# Tuning a minibinder against a bacterial protein-tyrosine-phosphatase

The starting design is a 63-residue minibinder, modelled with a leading loop and two helices against a bacterial protein-tyrosine-phosphatase.

Target sequence: MASVLFVCMGNICRSPTAQGVFERLVEREGLEGEIRADSAGTGSWHVGEPPDRRAQESARRRGIDLSGQRARQLEPEDFERFDYVVVMDRENYRNVLAMCPPEHREKVRLLMEYAPETGVSEVPDPYFGGPDGFERVLDLVEEAAEGLLDEIRAGGGDDGR

Starting design: VNLDEVDTDELTPAERRVRFLIRMIYWALDKAGREELAEEALEIGRERLLRMVERDQAERARQ

Backbone model:
Amino acid sequence: MASVLFVCMGNICRSPTAQGVFERLVEREGLEGEIRADSAGTGSWHVGEPPDRRAQESARRRGIDLSGQRARQLEPEDFERFDYVVVMDRENYRNVLAMCPPEHREKVRLLMEYAPETGVSEVPDPYFGGPDGFERVLDLVEEAAEGLLDEIRAGGGDDGR
Amino acid sequence: VNLDEVDTDELTPAERRVRFLIRMIYWALDKAGREELAEEALEIGRERLLRMVERDQAERARQ
């Protein structure tokens, strides 16, 4: 069972969207019994809240239902529980590494590293992307989710099999 | 300057604080059922942050 944790600041916009997109892709590939996903935030401001209504609306237009998710804060135990810790931007990266044990730091990567062909290195905060910001997040996440799945299916790098 | 294209490492601490406050104002207004006001506040805040970033970058270029 491979496990993926998506992380942004609040866990109401970017990381819930990434989780929903990735879970839809996993389901489409028939891998629900082999791959699981979750999401968390580096901050606590939104703990217990559903995803942002705009994130839910944009995802819903693509057939993705985020409404069952609830924000939670990233915990140190998550670095043991997850094989991949995938962050949205460099601010997330620094905040996650500040609490990450040294032996788990290789688990932490930027989401867009899995879609280098986009030329984009961060998933932008949709609050600042204007009316299309949530659609842009979905576009980027969908591309990167495919690359991430390919990485996991290749055995998480060198699986030794 | 498009804020979407600015690397988060390129923002100053003050710019990051302003960005965070804009998010919190939107969130508070939206939770209060003031959706139209929340959207207006976000639009104004985004424009003000962009001008702040541009001003700060121009000042650094003169130094």

The binder's first helix lies across target loops bearing Met9, Trp45, His46, Tyr127 and Phe128. Its second helix reaches target Arg53 and Phe128, while its leading loop runs past target Arg90, Glu122 and Arg136. Below, residues belong to the binder unless marked as the target's. All structures and outcomes here come from computational prediction and assessment of the interface, not from measurement.

## Trial 1

How does L3Y+R23Y+E35M compare with the starting design?

Prediction: It ranks worse. Originally, loop residue Leu3 grazes target Phe128, Arg23 in the first helix pairs with target Asp125, and Glu35 in the second pairs with target Arg53. Neutral replacements cannot form these salt bridges, but without a reliable pose the cause remains open.

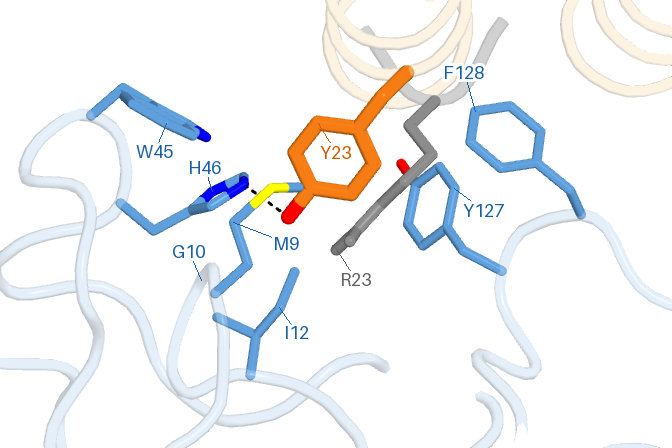
R23Y is shown near target Met9, Trp45 and Tyr127, with the old side chain gray, the new one orange and target residues blue. Only one of the repeated predictions is pictured each time, with dashes for its possible hydrogen bonds; a bond that most other predictions lack is treated as absent in the text.

## Trial 2

What does D7K+R16Q do to the starting design?

Prediction: Predicted binding is essentially unchanged, and the starting design stays. Loop residue Asp7 pairs with target Arg90 but lies near the negative target Glu122, while Arg16 in the first helix sits near the positive target Arg94. Lost attraction and relieved repulsion may cancel, though the variant's placement is uncertain.

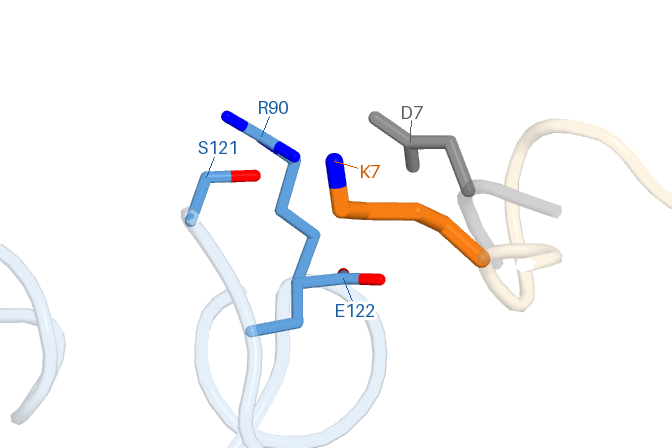
D7K is overlaid on the earlier pose beside target Arg90, Ser121 and Glu122.

## Trial 3

Does L3I+D9G+W27N help or hurt?

Prediction: Predicted affinity decreases. Leu3 makes little contact, but loop residue Asp9 forms a salt bridge with target Arg94, and Trp27 in the first helix hydrogen-bonds to target His46 and rests against target Glu49. Losing either the charge or the broad ring could be costly.

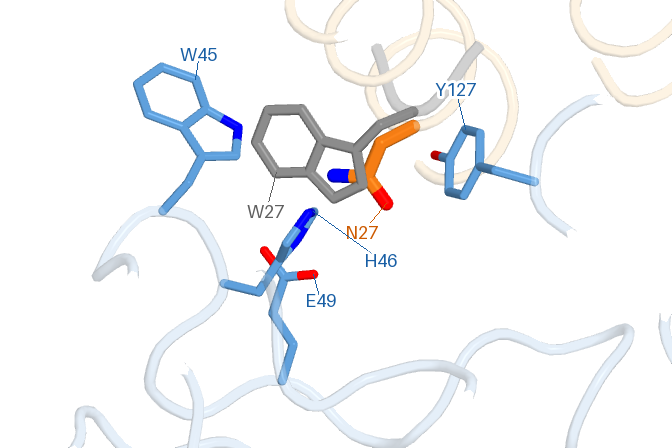
W27N appears among target Trp45, His46, Glu49 and Tyr127.

## Trial 4

How does the starting design respond to M24Y+R46M?

Prediction: It is predicted to bind worse. Met24 in the first helix touches target Trp45, and Arg46 in the second lies against target Phe128. A rigid tyrosine might fit less easily than flexible methionine, but the two mutations are not tested apart.

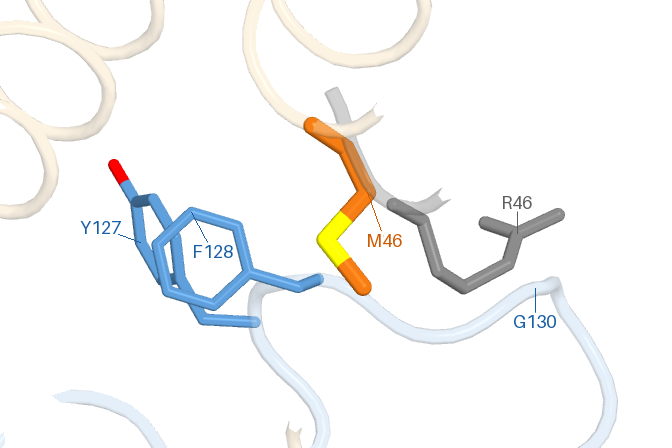
R46M is drawn with target Tyr127, Phe128 and Gly130.

## Trial 5

What follows from D7E+R23N+K31R?

Prediction: Predicted binding is improved, making this the best design so far. Glu7 keeps the salt bridge to target Arg90 and adds a hydrogen bond to target Ser121. In the first helix, Arg31 forms a salt bridge with target Glu49, which Lys31 only brushes.

Asn23 retains contact with target Tyr127 and gives up arginine's other contacts, including the salt bridge to target Asp125. It also removes a positive charge near target Arg14, which may compensate. Elsewhere, Asp4 loses its pairing with target Arg136. All three mutations carry forward, and none can be credited alone.

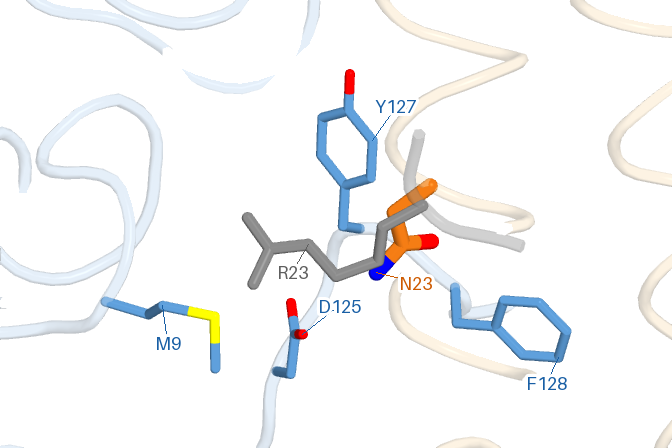
R23N is shown among target Met9, Asp125, Tyr127 and Phe128.

## Trial 6

How does E7D+F20V+M24Q fare on this new background?

Prediction: It ranks far worse. Position 7 simply returns to its original residue. In the first helix, Phe20 nestles against target Met9 and Trp45, and Met24 now touches target Trp45 and His46. The smaller valine may leave that nonpolar patch poorly covered, although the new contacts are uncertain.

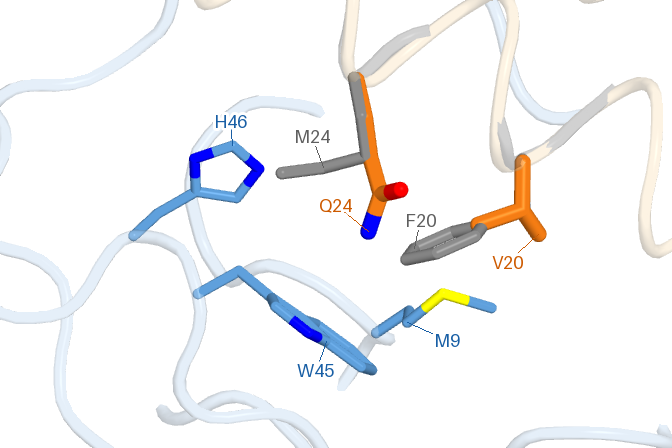
F20V+M24Q is superimposed on the earlier pose near target Met9, Trp45 and His46.

## Trial 7

What is the effect of F20T+I22Y+D30F, all in the first helix?

Prediction: The predicted loss is large. Threonine removes the Phe20 ring, tyrosine adds bulk where Ile22 meets target Phe128, and phenylalanine cannot reproduce the salt bridge from Asp30 to target Arg53. Any of these could contribute.

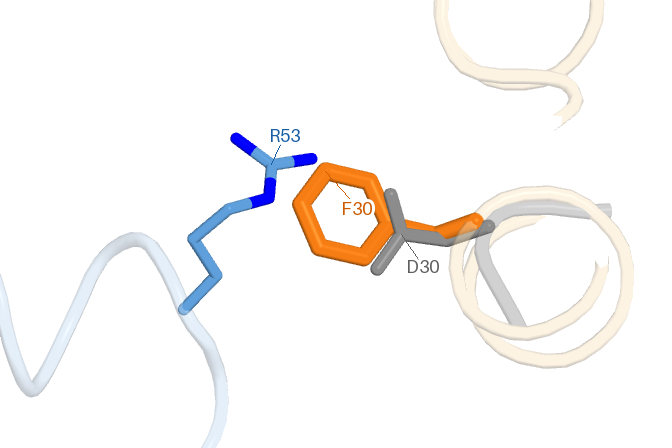
D30F is placed on the earlier pose beside target Arg53.

## Trial 8

Where does T8M+F20A+D30E rank?

Prediction: It ranks far worse than the best design so far. Loop residue Thr8 hydrogen-bonds to target Glu122 through both backbone and side chain, and methionine lacks its hydroxyl. Glu30 preserves the charge facing target Arg53, while alanine strips away the Phe20 ring. The repeated pattern suggests that this ring matters, without isolating it.

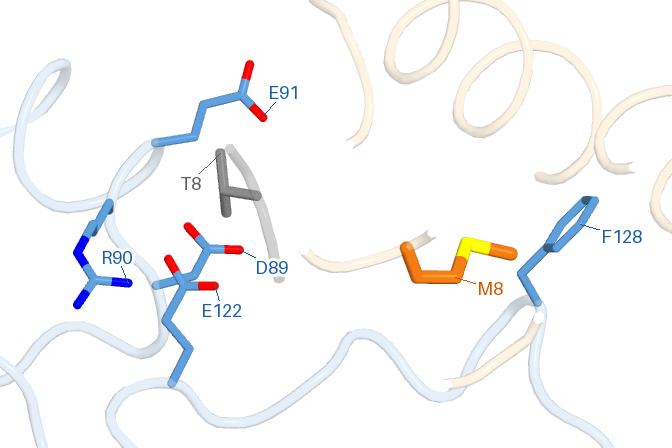
T8M is overlaid on the earlier pose near target Arg90, Glu91 and Glu122.

## Trial 9

What happens with E35G+L49M in the second helix?

Prediction: Predicted affinity decreases sharply. Beforehand, Glu35 pairs with target Arg53 and Leu49 leans on target Phe128. The variant cannot be placed reliably, and those contacts alone do not explain so large a drop.

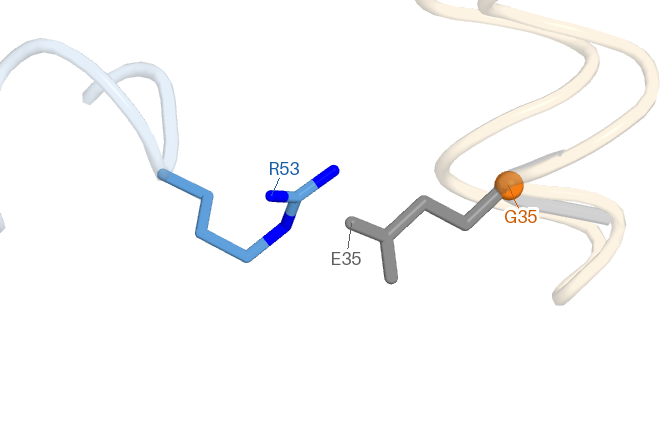
E35G is set onto the earlier pose next to target Arg53.

## Trial 10

Which way does R19F+D30E move the design?

Prediction: Predicted binding is greatly reduced. Arg19 in the first helix lies against target Phe128, and phenylalanine replaces its flexible, charged chain with a rigid ring. Glu30 lengthens the acid facing target Arg53. Both trials containing D30E fare badly, so even this conservative mutation cannot be assumed harmless.

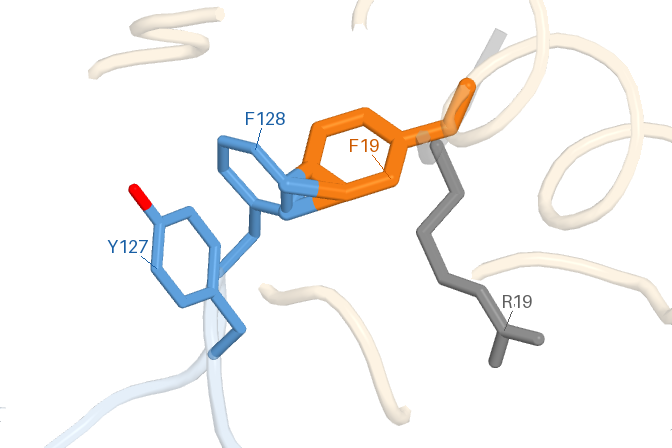
R19F appears beside target Tyr127 and Phe128.

## Trial 11

How does E5D+F20W compare with the best design so far?

Prediction: It is predicted to bind worse. Loop residue Glu5 has no consistent target contact, so suspicion falls on position 20. Tryptophan remains aromatic but may suit target Met9 and Trp45 less well than the more compact phenylalanine.

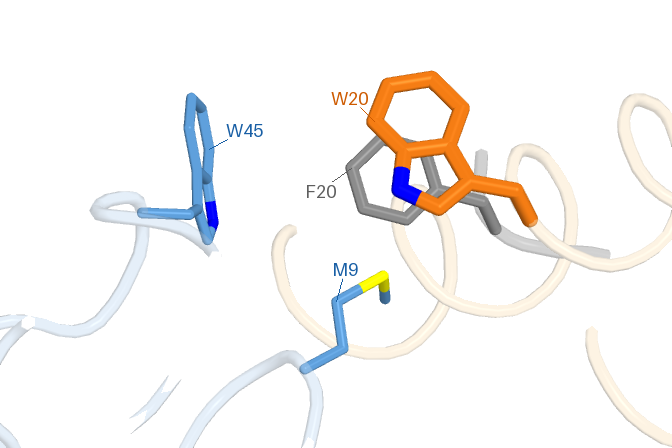
F20W is drawn with target Met9 and Trp45.

## Trial 12

What does D4F+E35P bring?

Prediction: It brings a large predicted gain, and both mutations carry forward. In the loop, Asp4 only skims the target, whereas Phe4 settles against target Pro124, Asp125, Phe128, Gly129, Gly133 and Arg136. Glycines leave room for a ring to approach the backbone, which plausibly favors this fit.

Pro35 gives up the salt bridge to target Arg53 and makes no lasting contact, so that bridge is dispensable here. The contacts point toward Phe4, though neither mutation is tested alone.

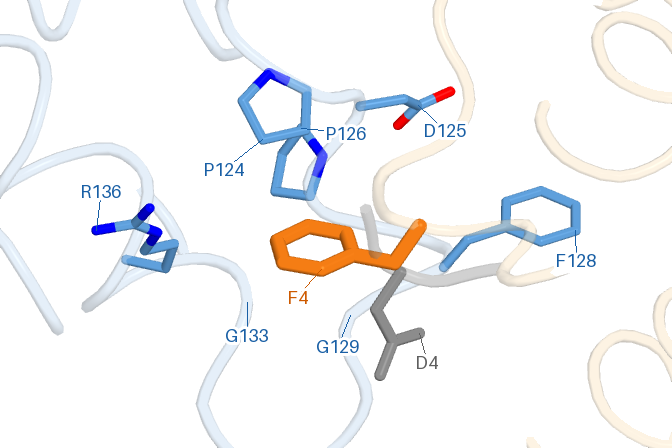
D4F is shown among target Pro124, Phe128, Gly129, Gly133 and Arg136.

## Trial 13

How does the updated design respond to F4Y+R16Y+R46A?

Prediction: It ranks far worse. Tyr4 adds a hydroxyl that may be hard to accommodate where Phe4 sits. Tyr16 cannot keep the salt bridge that Arg16 now makes with target Glu91, and Ala46 offers little reach toward target Phe128. No dependable pose distinguishes these possibilities.

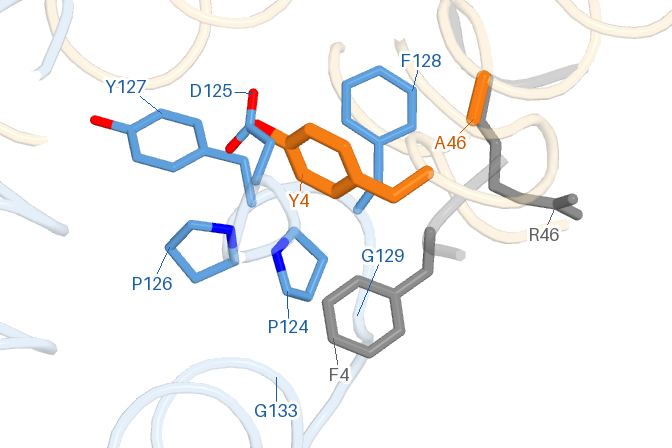
F4Y+R46A is superimposed on the earlier pose near target Pro124, Phe128 and Gly129.

## Trial 14

What is expected from F4L+I22Y+N23I?

Prediction: Predicted affinity falls steeply. Leu4 stays nonpolar but lacks the flat ring, Tyr22 may crowd target Phe128, and Ile23 cannot supply the side-chain hydrogen bond that Asn23 now makes to target Asp125. Their separate shares are unknown.

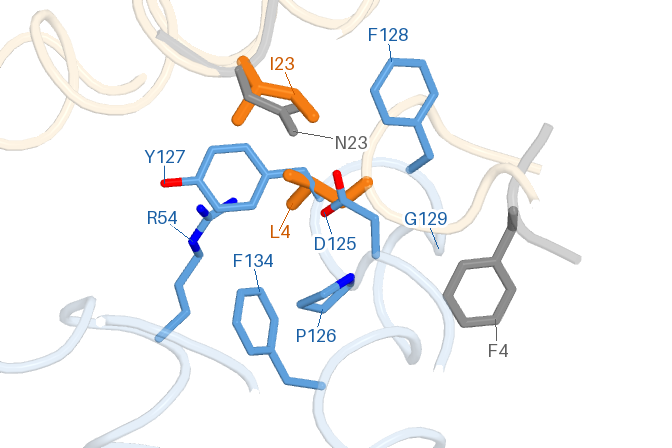
F4L+N23I is overlaid on the earlier pose near target Asp125, Tyr127 and Phe128.

## Trial 15

Where does M24E+P35Y+R46E rank?

Prediction: It ranks better, and all three mutations join the best design so far. Glu24 trades methionine's packing against target Trp45 and His46 for a hydrogen bond to that histidine. Tyr35 restores contact with target Arg53, whose flat charged group can suit an aromatic ring. Glu46 still touches target Phe128 despite the charge reversal.

Elsewhere, Phe4 reaches target Val137, Glu5 pairs with target Arg136, and Leu42 meets target Tyr127. The predicted gain may be spread across these changes.

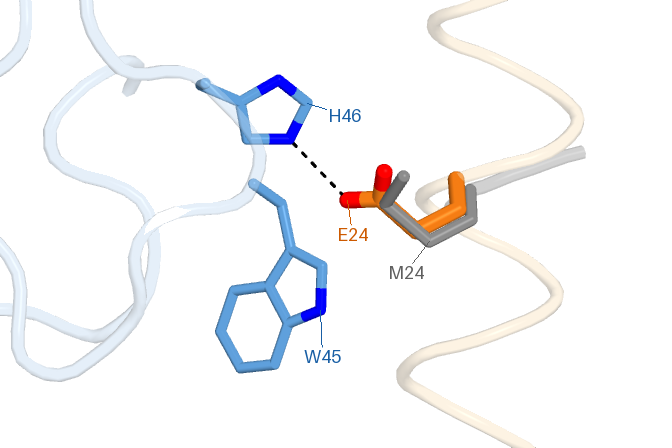
M24E appears beside target Trp45 and His46.

## Trial 16

Does F4D+T8S+A14G help or hurt?

Prediction: Predicted binding is much reduced, so the mutations are not kept. Asp4 puts a small charged group in place of the extensively packed ring, a likely cost. Ser8 retains a hydroxyl but loses a methyl group where Thr8 touches target Arg90 and Glu91. Ala14 has no stable target contact, though glycine could loosen the first helix.

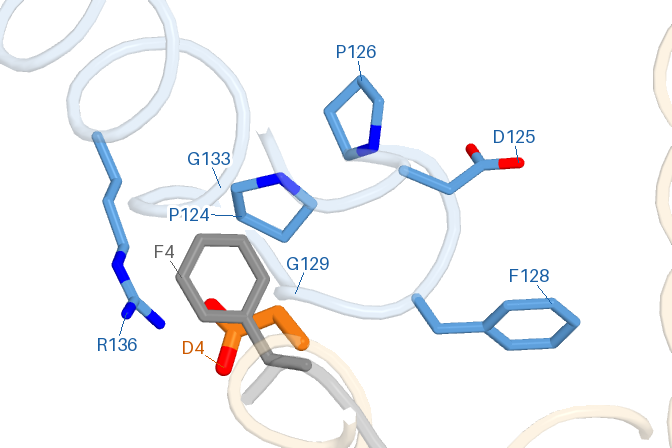
F4D is drawn with target Pro124, Phe128, Gly129 and Arg136.

## The overall best design

The design from trial 15 ranks far better than the start and has a confidently predicted interface. It carries D4F+D7E+R23N+M24E+K31R+E35Y+R46E.

Final sequence: VNLFEVETDELTPAERRVRFLINEIYWALDRAGRYELAEEALEIGEERLLRMVERDQAERARQ

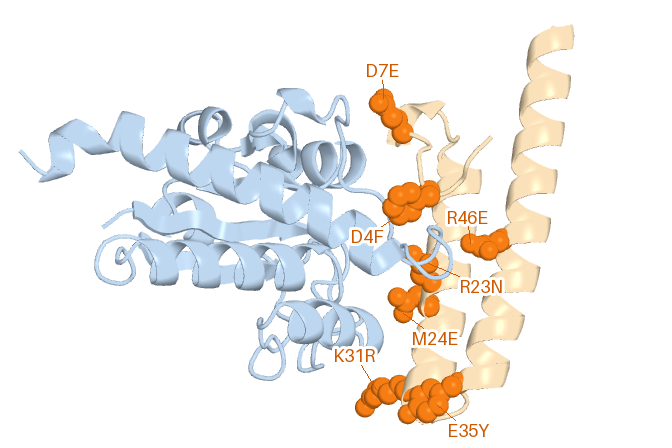
The final complex shows the target in pale blue and the binder in pale orange, with side chains that differ from the start as orange spheres.

## What this target wants from a binder

The predictions favor phenylalanine at two binder positions: 4, against the target surface around Pro124, Gly129 and Gly133, and 20, against target Met9 and Trp45. Target Phe128 is surrounded by binder side chains, including Arg19, Ile22, Leu42 and Leu49. Further rings extend the interface, with Tyr26 on target Arg54 and Tyr127, Trp27 on target His46, and Tyr35 on target Arg53.

Around this packing, the favored design matches polar groups locally. Acids at 5, 7, 9, 30 and 39 meet target arginines, while Arg16 and Arg31 meet target glutamates. Thr8, Asn23 and Glu24 hydrogen-bond to target Glu122, Asp125 and His46, respectively.

The predictions argue against replacing either phenylalanine, even with another aromatic residue. They also disfavor tyrosine at 22, tyrosine or isoleucine at 23, glycine at 35, and changes to Thr8, Trp27 or Asp30. Because every trial combines mutations, these preferences for individual positions remain inferences.